# Side-chain replacements in a nanobody against a Halapricum chemotaxis protein

The target is a chemotaxis signal transduction protein from Halapricum desulfuricans, possibly a single domain of it.

Target sequence: MTQAGPSAAVLTFTLGEEWCCVEISRIRGVVKHESVTPTSEGPPQVVGTMEYRGEETPVVDPGSVIKAADSQDADHVIIFEQEGQQVGWLVDRAHEVTTVPDPEVDPVTDNEYVHGVIGERLWVEPRRVNDVITDTGS

Starting nanobody (VHH), numbered sequentially along the chain: QVQLQESGGGLVQPGGSLRLSCAASGSTIKGNTVGWYRQAPGKQREPVAISFGDDAFVYAEPVKGRFTISRDNAQNKVYLQMNSLKPEDTAVYYCWLYIVSTGRQSWGQGTQVTVSS

This is the structural model for those sequences.
Amino acid sequence: MTQAGPSAAVLTFTLGEEWCCVEISRIRGVVKHESVTPTSEGPPQVVGTMEYRGEETPVVDPGSVIKAADSQDADHVIIFEQEGQQVGWLVDRAHEVTTVPDPEVDPVTDNEYVHGVIGERLWVEPRRVNDVITDTGS
Amino acid sequence: QVQLQESGGGLVQPGGSLRLSCAASGSTIKGNTVGWYRQAPGKQREPVAISFGDDAFVYAEPVKGRFTISRDNAQNKVYLQMNSLKPEDTAVYYCWLYIVSTGRQSWGQGTQVTVSS
Repeated sequence: MTQAGPSAAVLTFTLGEEWCCVEISRIRGVVKHESVTPTSEGPPQVVGTMEYRGEETPVVDPGSVIKAADSQDADHVIIFEQEGQQVGWLVDRAHEVTTVPDPEVDPVTDNEYVHGVIGERLWVEPRRVNDVITDTGS
Repeated sequence: QVQLQESGGGLVQPGGSLRLSCAASGSTIKGNTVGWYRQAPGKQREPVAISFGDDAFVYAEPVKGRFTISRDNAQNKVYLQMNSLKPEDTAVYYCWLYIVSTGRQSWGQGTQVTVSS
């Protein structure tokens, strides 16, 4: 009998018509979009910046990195922390938390930014998406 | 050592309310992720309500509109107000703390909530 600890929990969100999810242990915060200042400076994936908890935080459009649907009507920013640096994702809407059933992930071999598919949702690996920002600043 | 102690569980009739409390020691909850999970008999532990830092509160679909998470950073406590309780809410409820800077998580021992007529 498997007596695993808590199942992985994910936050579901949308990019256009695409449903996605990301593990909540990767998330530092979720805030409304209106705190983002648009910019054309910096890496091309960065669409703006915001201040979050006293730190200037680049905000990216994850759809452009993942090759998923573009954000159509962005409402939220999901904030991640990676190696001491914050990165925000501009998403249409953050929705709910739920469980990832361990055996239900369908693999994806042609998208390095996606662990797989859970039901109809793309399970995104935020570390790989955010590496686009953190790796350019060496 | 981080320790989380839940309280406020009990037996309640359908439609009733309970308020769970979680007292944290050994680490601050301010700026960290805290929340509540639950585990019903024969099921996996599932998230119920999560507070990402001091900013956002996100809920599991079955509890939206009925449950409210809150925190008191000064007293280092997390709360779950549960209204309009249903038999399906019967579970052991666990407090959860995730320290974003270290990646470490901590669990309470749980408090039983039973909704039965």

All structures and changes in binding described here are computed predictions, and none has been confirmed by measurement.

## Tyr59Phe

If tested, Tyr59Phe should come out level with the parent, which at this point is the starting design. Binder Tyr59, in CDR2, makes a backbone-to-backbone hydrogen bond with Val97 in a strand of the target. Phenylalanine keeps that bond, so the hydroxyl appears dispensable. The parent retains tyrosine.

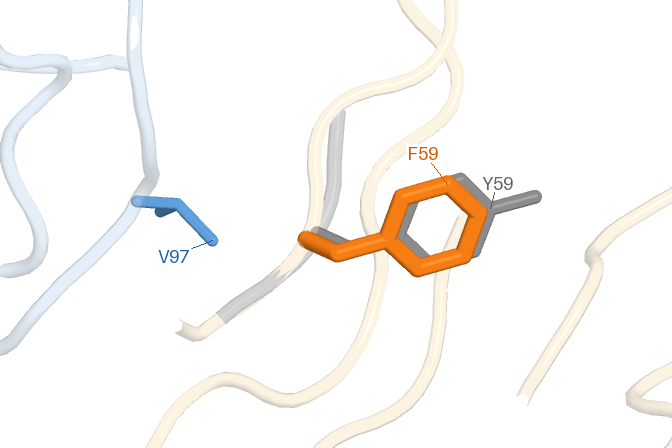
Tyr59Phe beside target Val97, with the old side chain in gray, the new one in orange and target residues in blue. The close-ups each come from a single predicted structure, whose polar contacts are dashed; only those that persist from model to model count as bonds in the text.

## Val58Tyr

Relative to the parent, Val58Tyr is predicted to weaken the association greatly. Binder Val58, also in CDR2, lies against target Leu11, Glu96 and Val97, all on strands. With tyrosine there, the complex cannot be modelled with confidence, so there are no new contacts to interpret. The likely problem is that a long, rigid ring does not fit where a compact branched side chain sat. Valine stays.

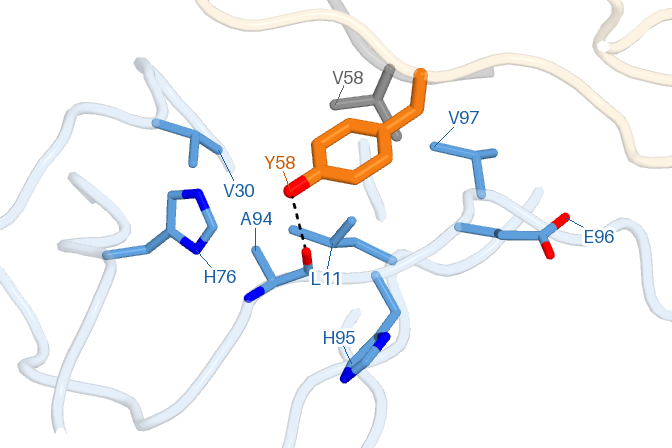
Val58Tyr with target Leu11, Val30, His76, Ala94, His95, Glu96 and Val97.

## Phe52Met

Versus the parent, Phe52Met is expected to bind far worse. The ring of binder Phe52 in CDR2 covers a largely nonpolar patch formed by target Ile24, Ile27, Gly29 and Val30. Methionine reaches only Ile27. Elsewhere, binder Val58 loses target Glu96 and binder Val100 loses target Arg28. Hydrophobicity alone is evidently not enough, and a slender, flexible chain probably fills this patch too poorly to steady its neighbors. The replacement is dropped.

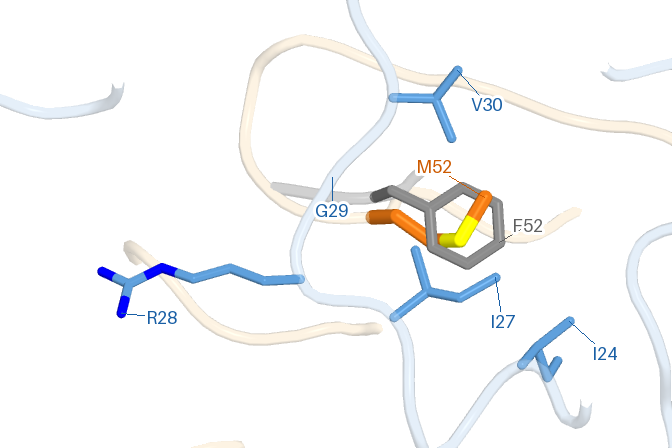
Phe52Met with target Ile24, Ile27, Arg28, Gly29 and Val30.

## Val58Ile

Val58Ile should finish ahead of the parent in a binding test. Isoleucine touches the same target residues as valine, Leu11, Glu96 and Val97, and binder Phe52 now reaches target Val97 too. The replacement keeps the beta branching that suits an extended backbone and adds a single carbon. I read this as a little spare room being filled, room that was presumably too small for tyrosine. This variant becomes the parent.

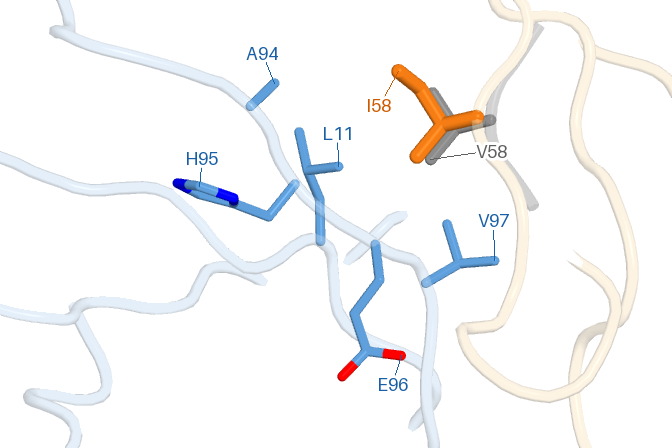
Val58Ile with target Leu11, Ala94, His95, Glu96 and Val97.

## Gly53Asp

Gly53Asp is predicted to leave the association about where the parent has it. Binder Gly53 in CDR2 only grazes target Arg28 and Arg53. Aspartate settles against that Arg53, a loop residue, and forms a salt bridge, while binder Phe52 loses target Val97. The charges are complementary, but an ion pair at the surface often earns little more than it costs to strip away water, and the lost packing may offset the rest. Glycine stays.

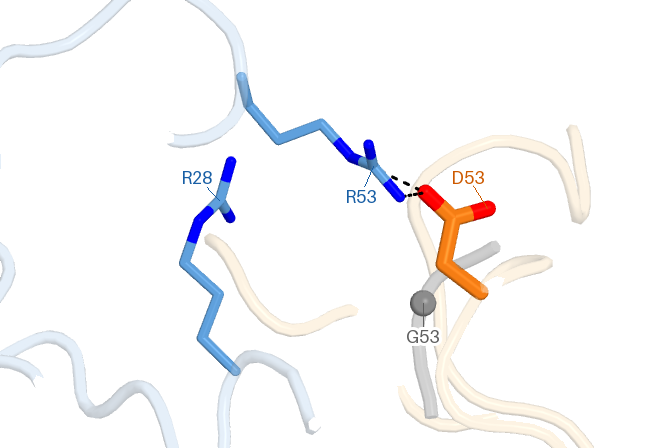
Gly53Asp with target Arg28 and Arg53.

## Asp54Lys

The Asp54Lys variant is computed to bind much worse than the parent. Binder Asp54 in CDR2 formed a salt bridge with target Arg53 in the starting model, although in the current parent it only brushes that residue. Lysine finds no lasting partner, and neighboring binder Asp55 loses both its contact with target Val31 and its hydrogen bond to target Tyr52. Putting a positive charge near the arginine plausibly pushes this part of the loop away, which would explain a large penalty from so lightly engaged a position. Aspartate is kept.

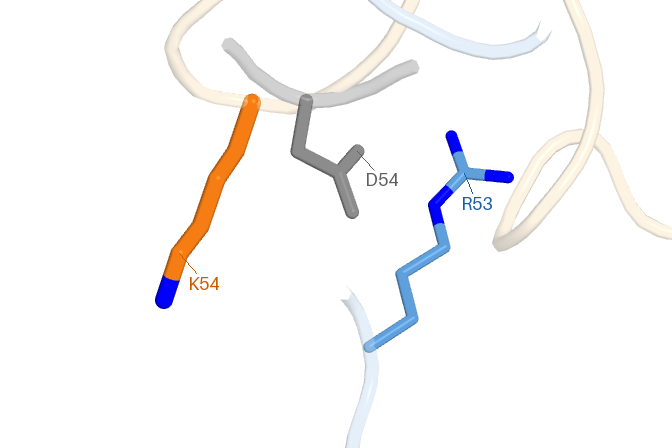
Asp54Lys with target Arg53.

## Tyr59Phe on the Ile58 parent

Tested in this background, Tyr59Phe should be about even with the parent. The main-chain hydrogen bond from binder position 59 to target Val97 is present with either ring. Enlarging the adjacent residue has apparently given the hydroxyl no new role, and tyrosine remains.

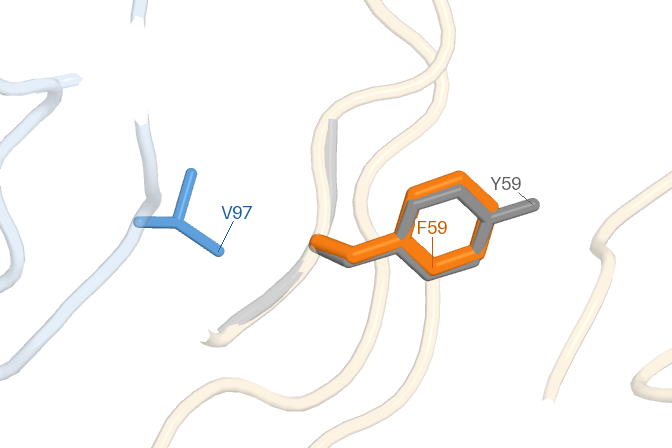
Tyr59Phe with target Val97.

## Gly53Pro

Relative to the parent, Gly53Pro makes no clear difference to the predicted association. Proline rests against target Arg53, which glycine scarcely reached, and the contacts around it shift. Binder Asp54 now touches target Val31 and Tyr52 and hydrogen-bonds to the latter. Meanwhile binder Asp55 loses target Val31, and binder Phe52 loses target Gly29 and Val97. Proline restricts the backbone, and the loop seems to respond by trading one set of contacts for another of similar worth. The parent is unchanged.

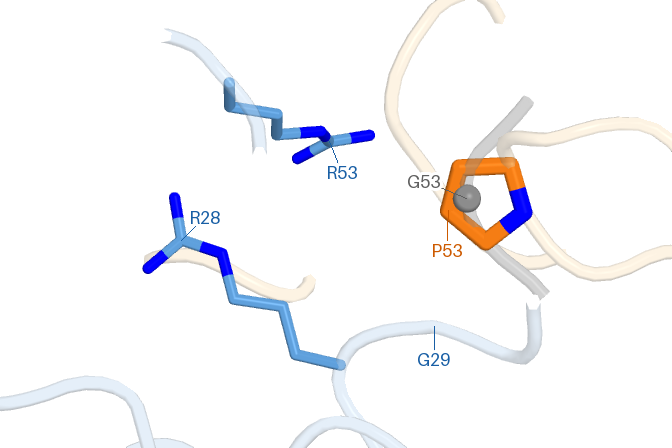
Gly53Pro with target Arg28, Gly29 and Arg53.

## Ile50Trp

Versus the parent, Ile50Trp is predicted to bind far worse. Binder Ile50 in CDR2 sits against both Ile24, on a target helix, and Val97, on a target strand. The tryptophan variant yields no reliable arrangement of the complex. My inference is steric: an indole is probably too large for a space bounded by these two elements, however well its nonpolar character matches them. Isoleucine stays.

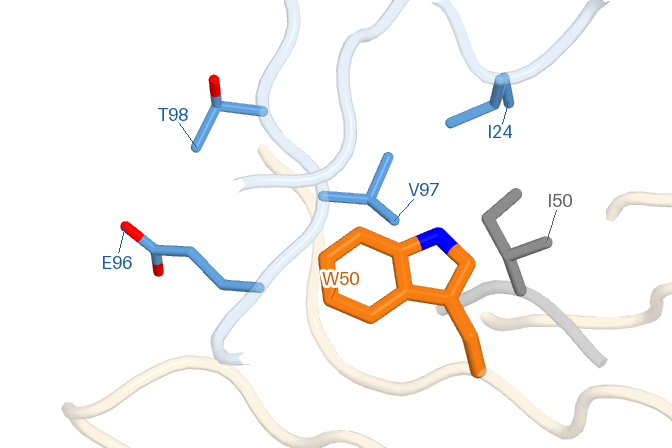
Ile50Trp with target Ile24, Glu96, Val97 and Thr98.

## Phe52Leu

Put to the test, Phe52Leu should roughly match the parent. Leucine keeps target Ile27 and Val30, gives up Ile24, Gly29 and Val97, and picks up Leu11. The hydrogen bond from binder Asp55 to target Tyr52 also goes, as does the contact of binder Val100 with target Arg28. The contacts alone do not explain why these losses cost so little.

Binder position 52 therefore does not seem to need an aromatic ring. Branched leucine may plug the patch better than linear methionine, though the two were tried on different parents. Phenylalanine is retained.

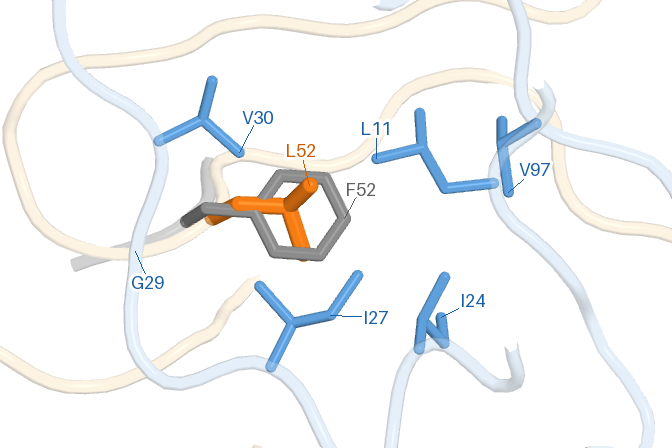
Phe52Leu with target Leu11, Ile24, Ile27, Gly29, Val30 and Val97.

## Ala56Ile

Relative to the parent, Ala56Ile strengthens the predicted association. Binder Ala56 in CDR2 touches target Val30 and makes a main-chain hydrogen bond with it. That bond is no longer seen with isoleucine, but the larger side chain extends along the target strand over Val30, Val31 and Lys32.

The rest of the interface adjusts. Binder Phe52 gains target Leu11, binder Ile58 gains target Ala94, and binder Tyr98 in CDR3 gains target Arg28. In exchange, binder Ile50, Phe52 and Asp55 lose target Val97, Gly29 and Val31, respectively. The benefit probably comes from covering strand surface that a methyl group left open. This variant, carrying Ala56Ile + Val58Ile, becomes the parent.

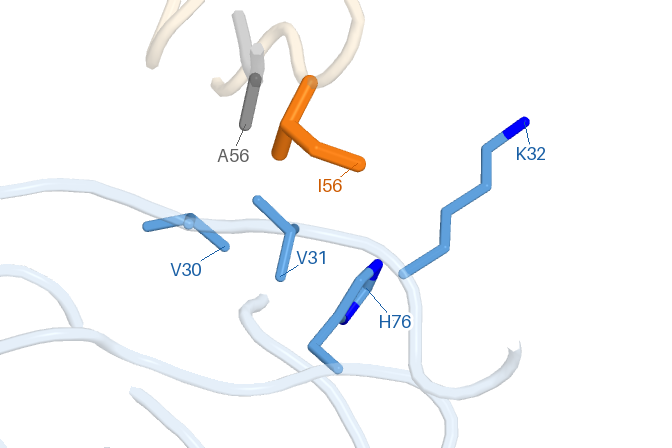
Ala56Ile with target Val30, Val31, Lys32 and His76.

## Ser101Asp

Ser101Asp is expected to bind about as well as the parent. Binder Ser101 in CDR3 makes only glancing contact with target Arg28, whereas aspartate forms a salt bridge with target Arg53. As with Gly53Asp, offering this arginine an acidic partner brings no clear return, perhaps because water already satisfies both charges well. Serine stays.

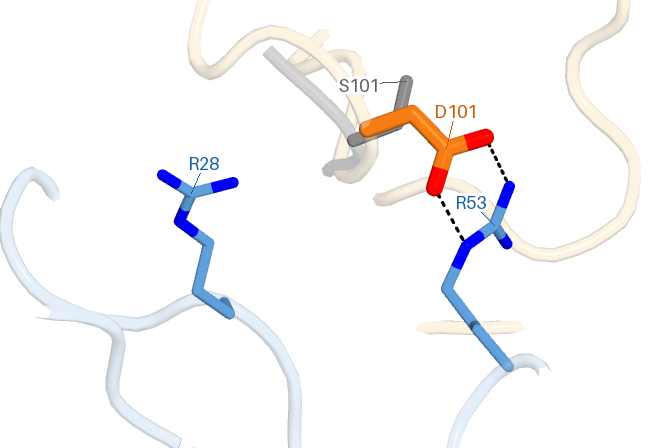
Ser101Asp with target Arg28 and Arg53.

## Ile56Val

If assayed, Ile56Val should come out level with the parent. Valine still covers target Val30 and Val31, and it touches His76 in place of Lys32. In CDR3, binder Val100 loses its backbone hydrogen bond to target Arg28. The similar outcome suggests that what matters at binder position 56 is a branched nonpolar group over the two target valines, with the reach to Lys32 being optional. Isoleucine is kept.

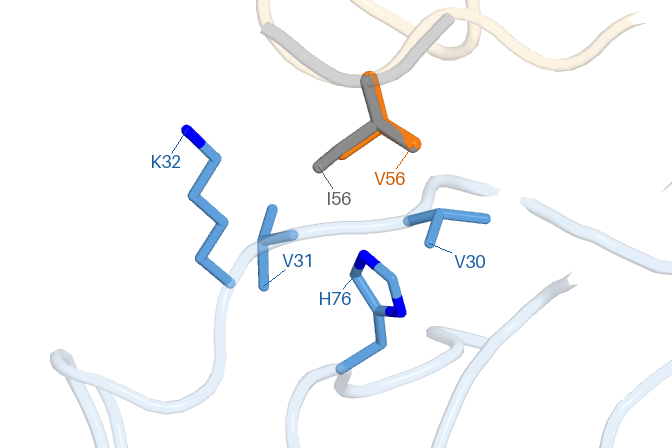
Ile56Val with target Val30, Val31, Lys32 and His76.

## Thr102Ser

Thr102Ser does not appreciably alter the computed association relative to the parent. Threonine and serine at this CDR3 position both lie just within reach of target Arg28, so the methyl group probably has little to do. Farther away, binder framework residue Gln44 gains a hydrogen bond to target Ser7, and binder Ile50 switches from target Ile24 to Val97, with no evident net effect. The replacement is not carried forward.

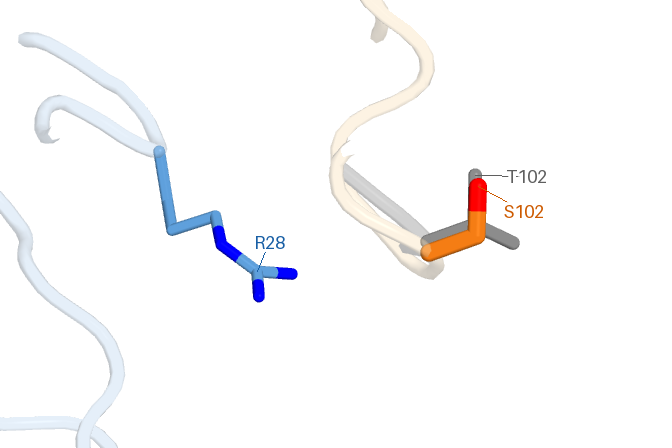
Thr102Ser with target Arg28.

## Ile50Leu

Versus the parent, Ile50Leu is predicted to bind about equally well. Leucine lies against target Ile24 just as isoleucine does, although binder Phe52 loses its own contact with that residue. Taken with the tryptophan result, this suggests that binder position 50 is sensitive to volume but relaxed about where the chain branches. Isoleucine remains.

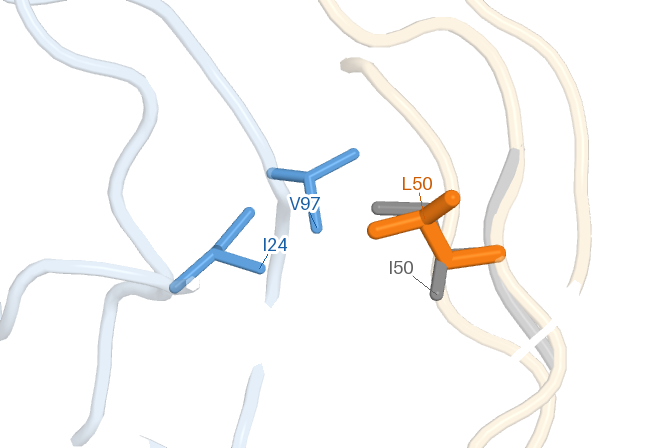
Ile50Leu with target Ile24 and Val97.

## Tyr59Lys

In a binding test, Tyr59Lys should fall behind the parent. The backbone hydrogen bond to target Val97 survives, and the differences appear elsewhere. Binder Ile50 moves from target Ile24 to Val97, and binder Phe52 and Asp55 regain target Gly29 and Val31, respectively. In CDR3, binder Tyr98 loses its packing on target Arg28, and binder Val100 loses its backbone hydrogen bond to the same residue.

Since phenylalanine was tolerated, the ring may support the binder's own structure and so help set its angle on the target, though the contacts do not show this directly. Tyrosine stays.

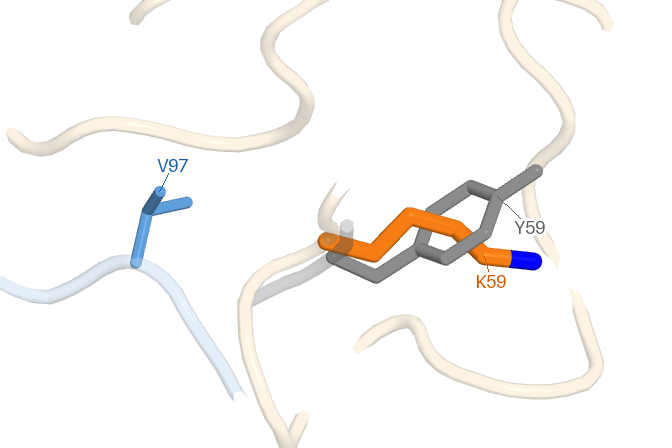
Tyr59Lys with target Val97.

## Tyr59Gln

Relative to the parent, Tyr59Gln weakens the predicted association. The main-chain bond to target Val97 again persists. Binder Gln44 gains a hydrogen bond to target Ser7, binder Glu61 gains a backbone hydrogen bond to target Glu96, and binder Ile50 reaches target Val97. CDR3 loosens, however, with binder Tyr98 leaving target Arg28 and binder Val100 leaving target Arg53.

Glutamine is neutral, so positive charge is unlikely to be the whole explanation for the lysine result. Both replacements swap a ring for a flexible polar chain, and that is the more plausible cause. Tyrosine is retained.

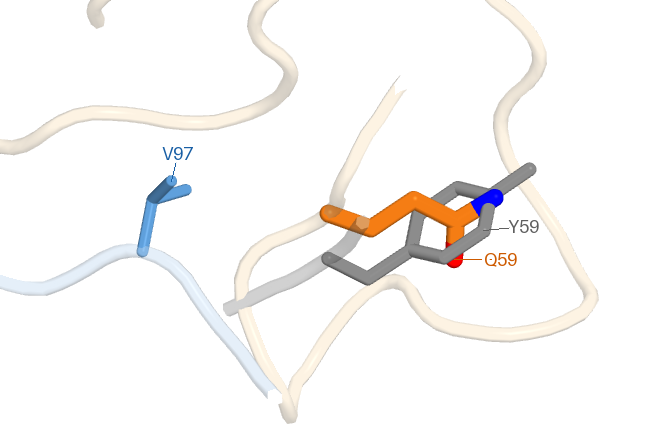
Tyr59Gln with target Val97.

## The resulting design: Ala56Ile + Val58Ile

The best design of the run carries Ala56Ile + Val58Ile. It is predicted to bind better than the starting nanobody, and its interface is modelled with confidence.

Final sequence: QVQLQESGGGLVQPGGSLRLSCAASGSTIKGNTVGWYRQAPGKQREPVAISFGDDIFIYAEPVKGRFTISRDNAQNKVYLQMNSLKPEDTAVYYCWLYIVSTGRQSWGQGTQVTVSS

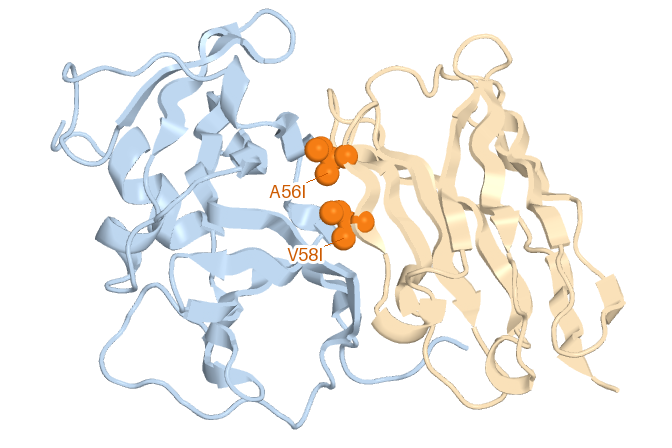
The final complex, with the target in pale blue, the binder in pale orange and the side chains that differ from the start as orange spheres.

## What this target wants from a binder

The predictions favor a CDR2 that lays well-fitted nonpolar side chains across target Leu11, Ile24, Ile27, Val30, Val31 and Val97. On the binder, that means isoleucine or leucine at 50, phenylalanine or leucine at 52, isoleucine or valine at 56, and isoleucine at 58. Position 59 pairs with target Val97 through its backbone, yet does best with an aromatic side chain.

Around this core, binder framework residues Tyr37 and Pro47 rest on target Ala9, while CDR3 residues Trp96, Tyr98 and Val100 engage target Ile24, Ser25, Arg28 and Arg53. These binder positions were not varied, so their preferences are unknown.

The predictions argue against large rings at binder positions 50 and 58, methionine at 52, flexible polar residues at 59, and lysine at 54, where aspartate better suits the nearby target Arg53. Extra salt bridges to that arginine bring no clear benefit. The predicted gains come from modestly enlarging small nonpolar side chains that already face the target's strands.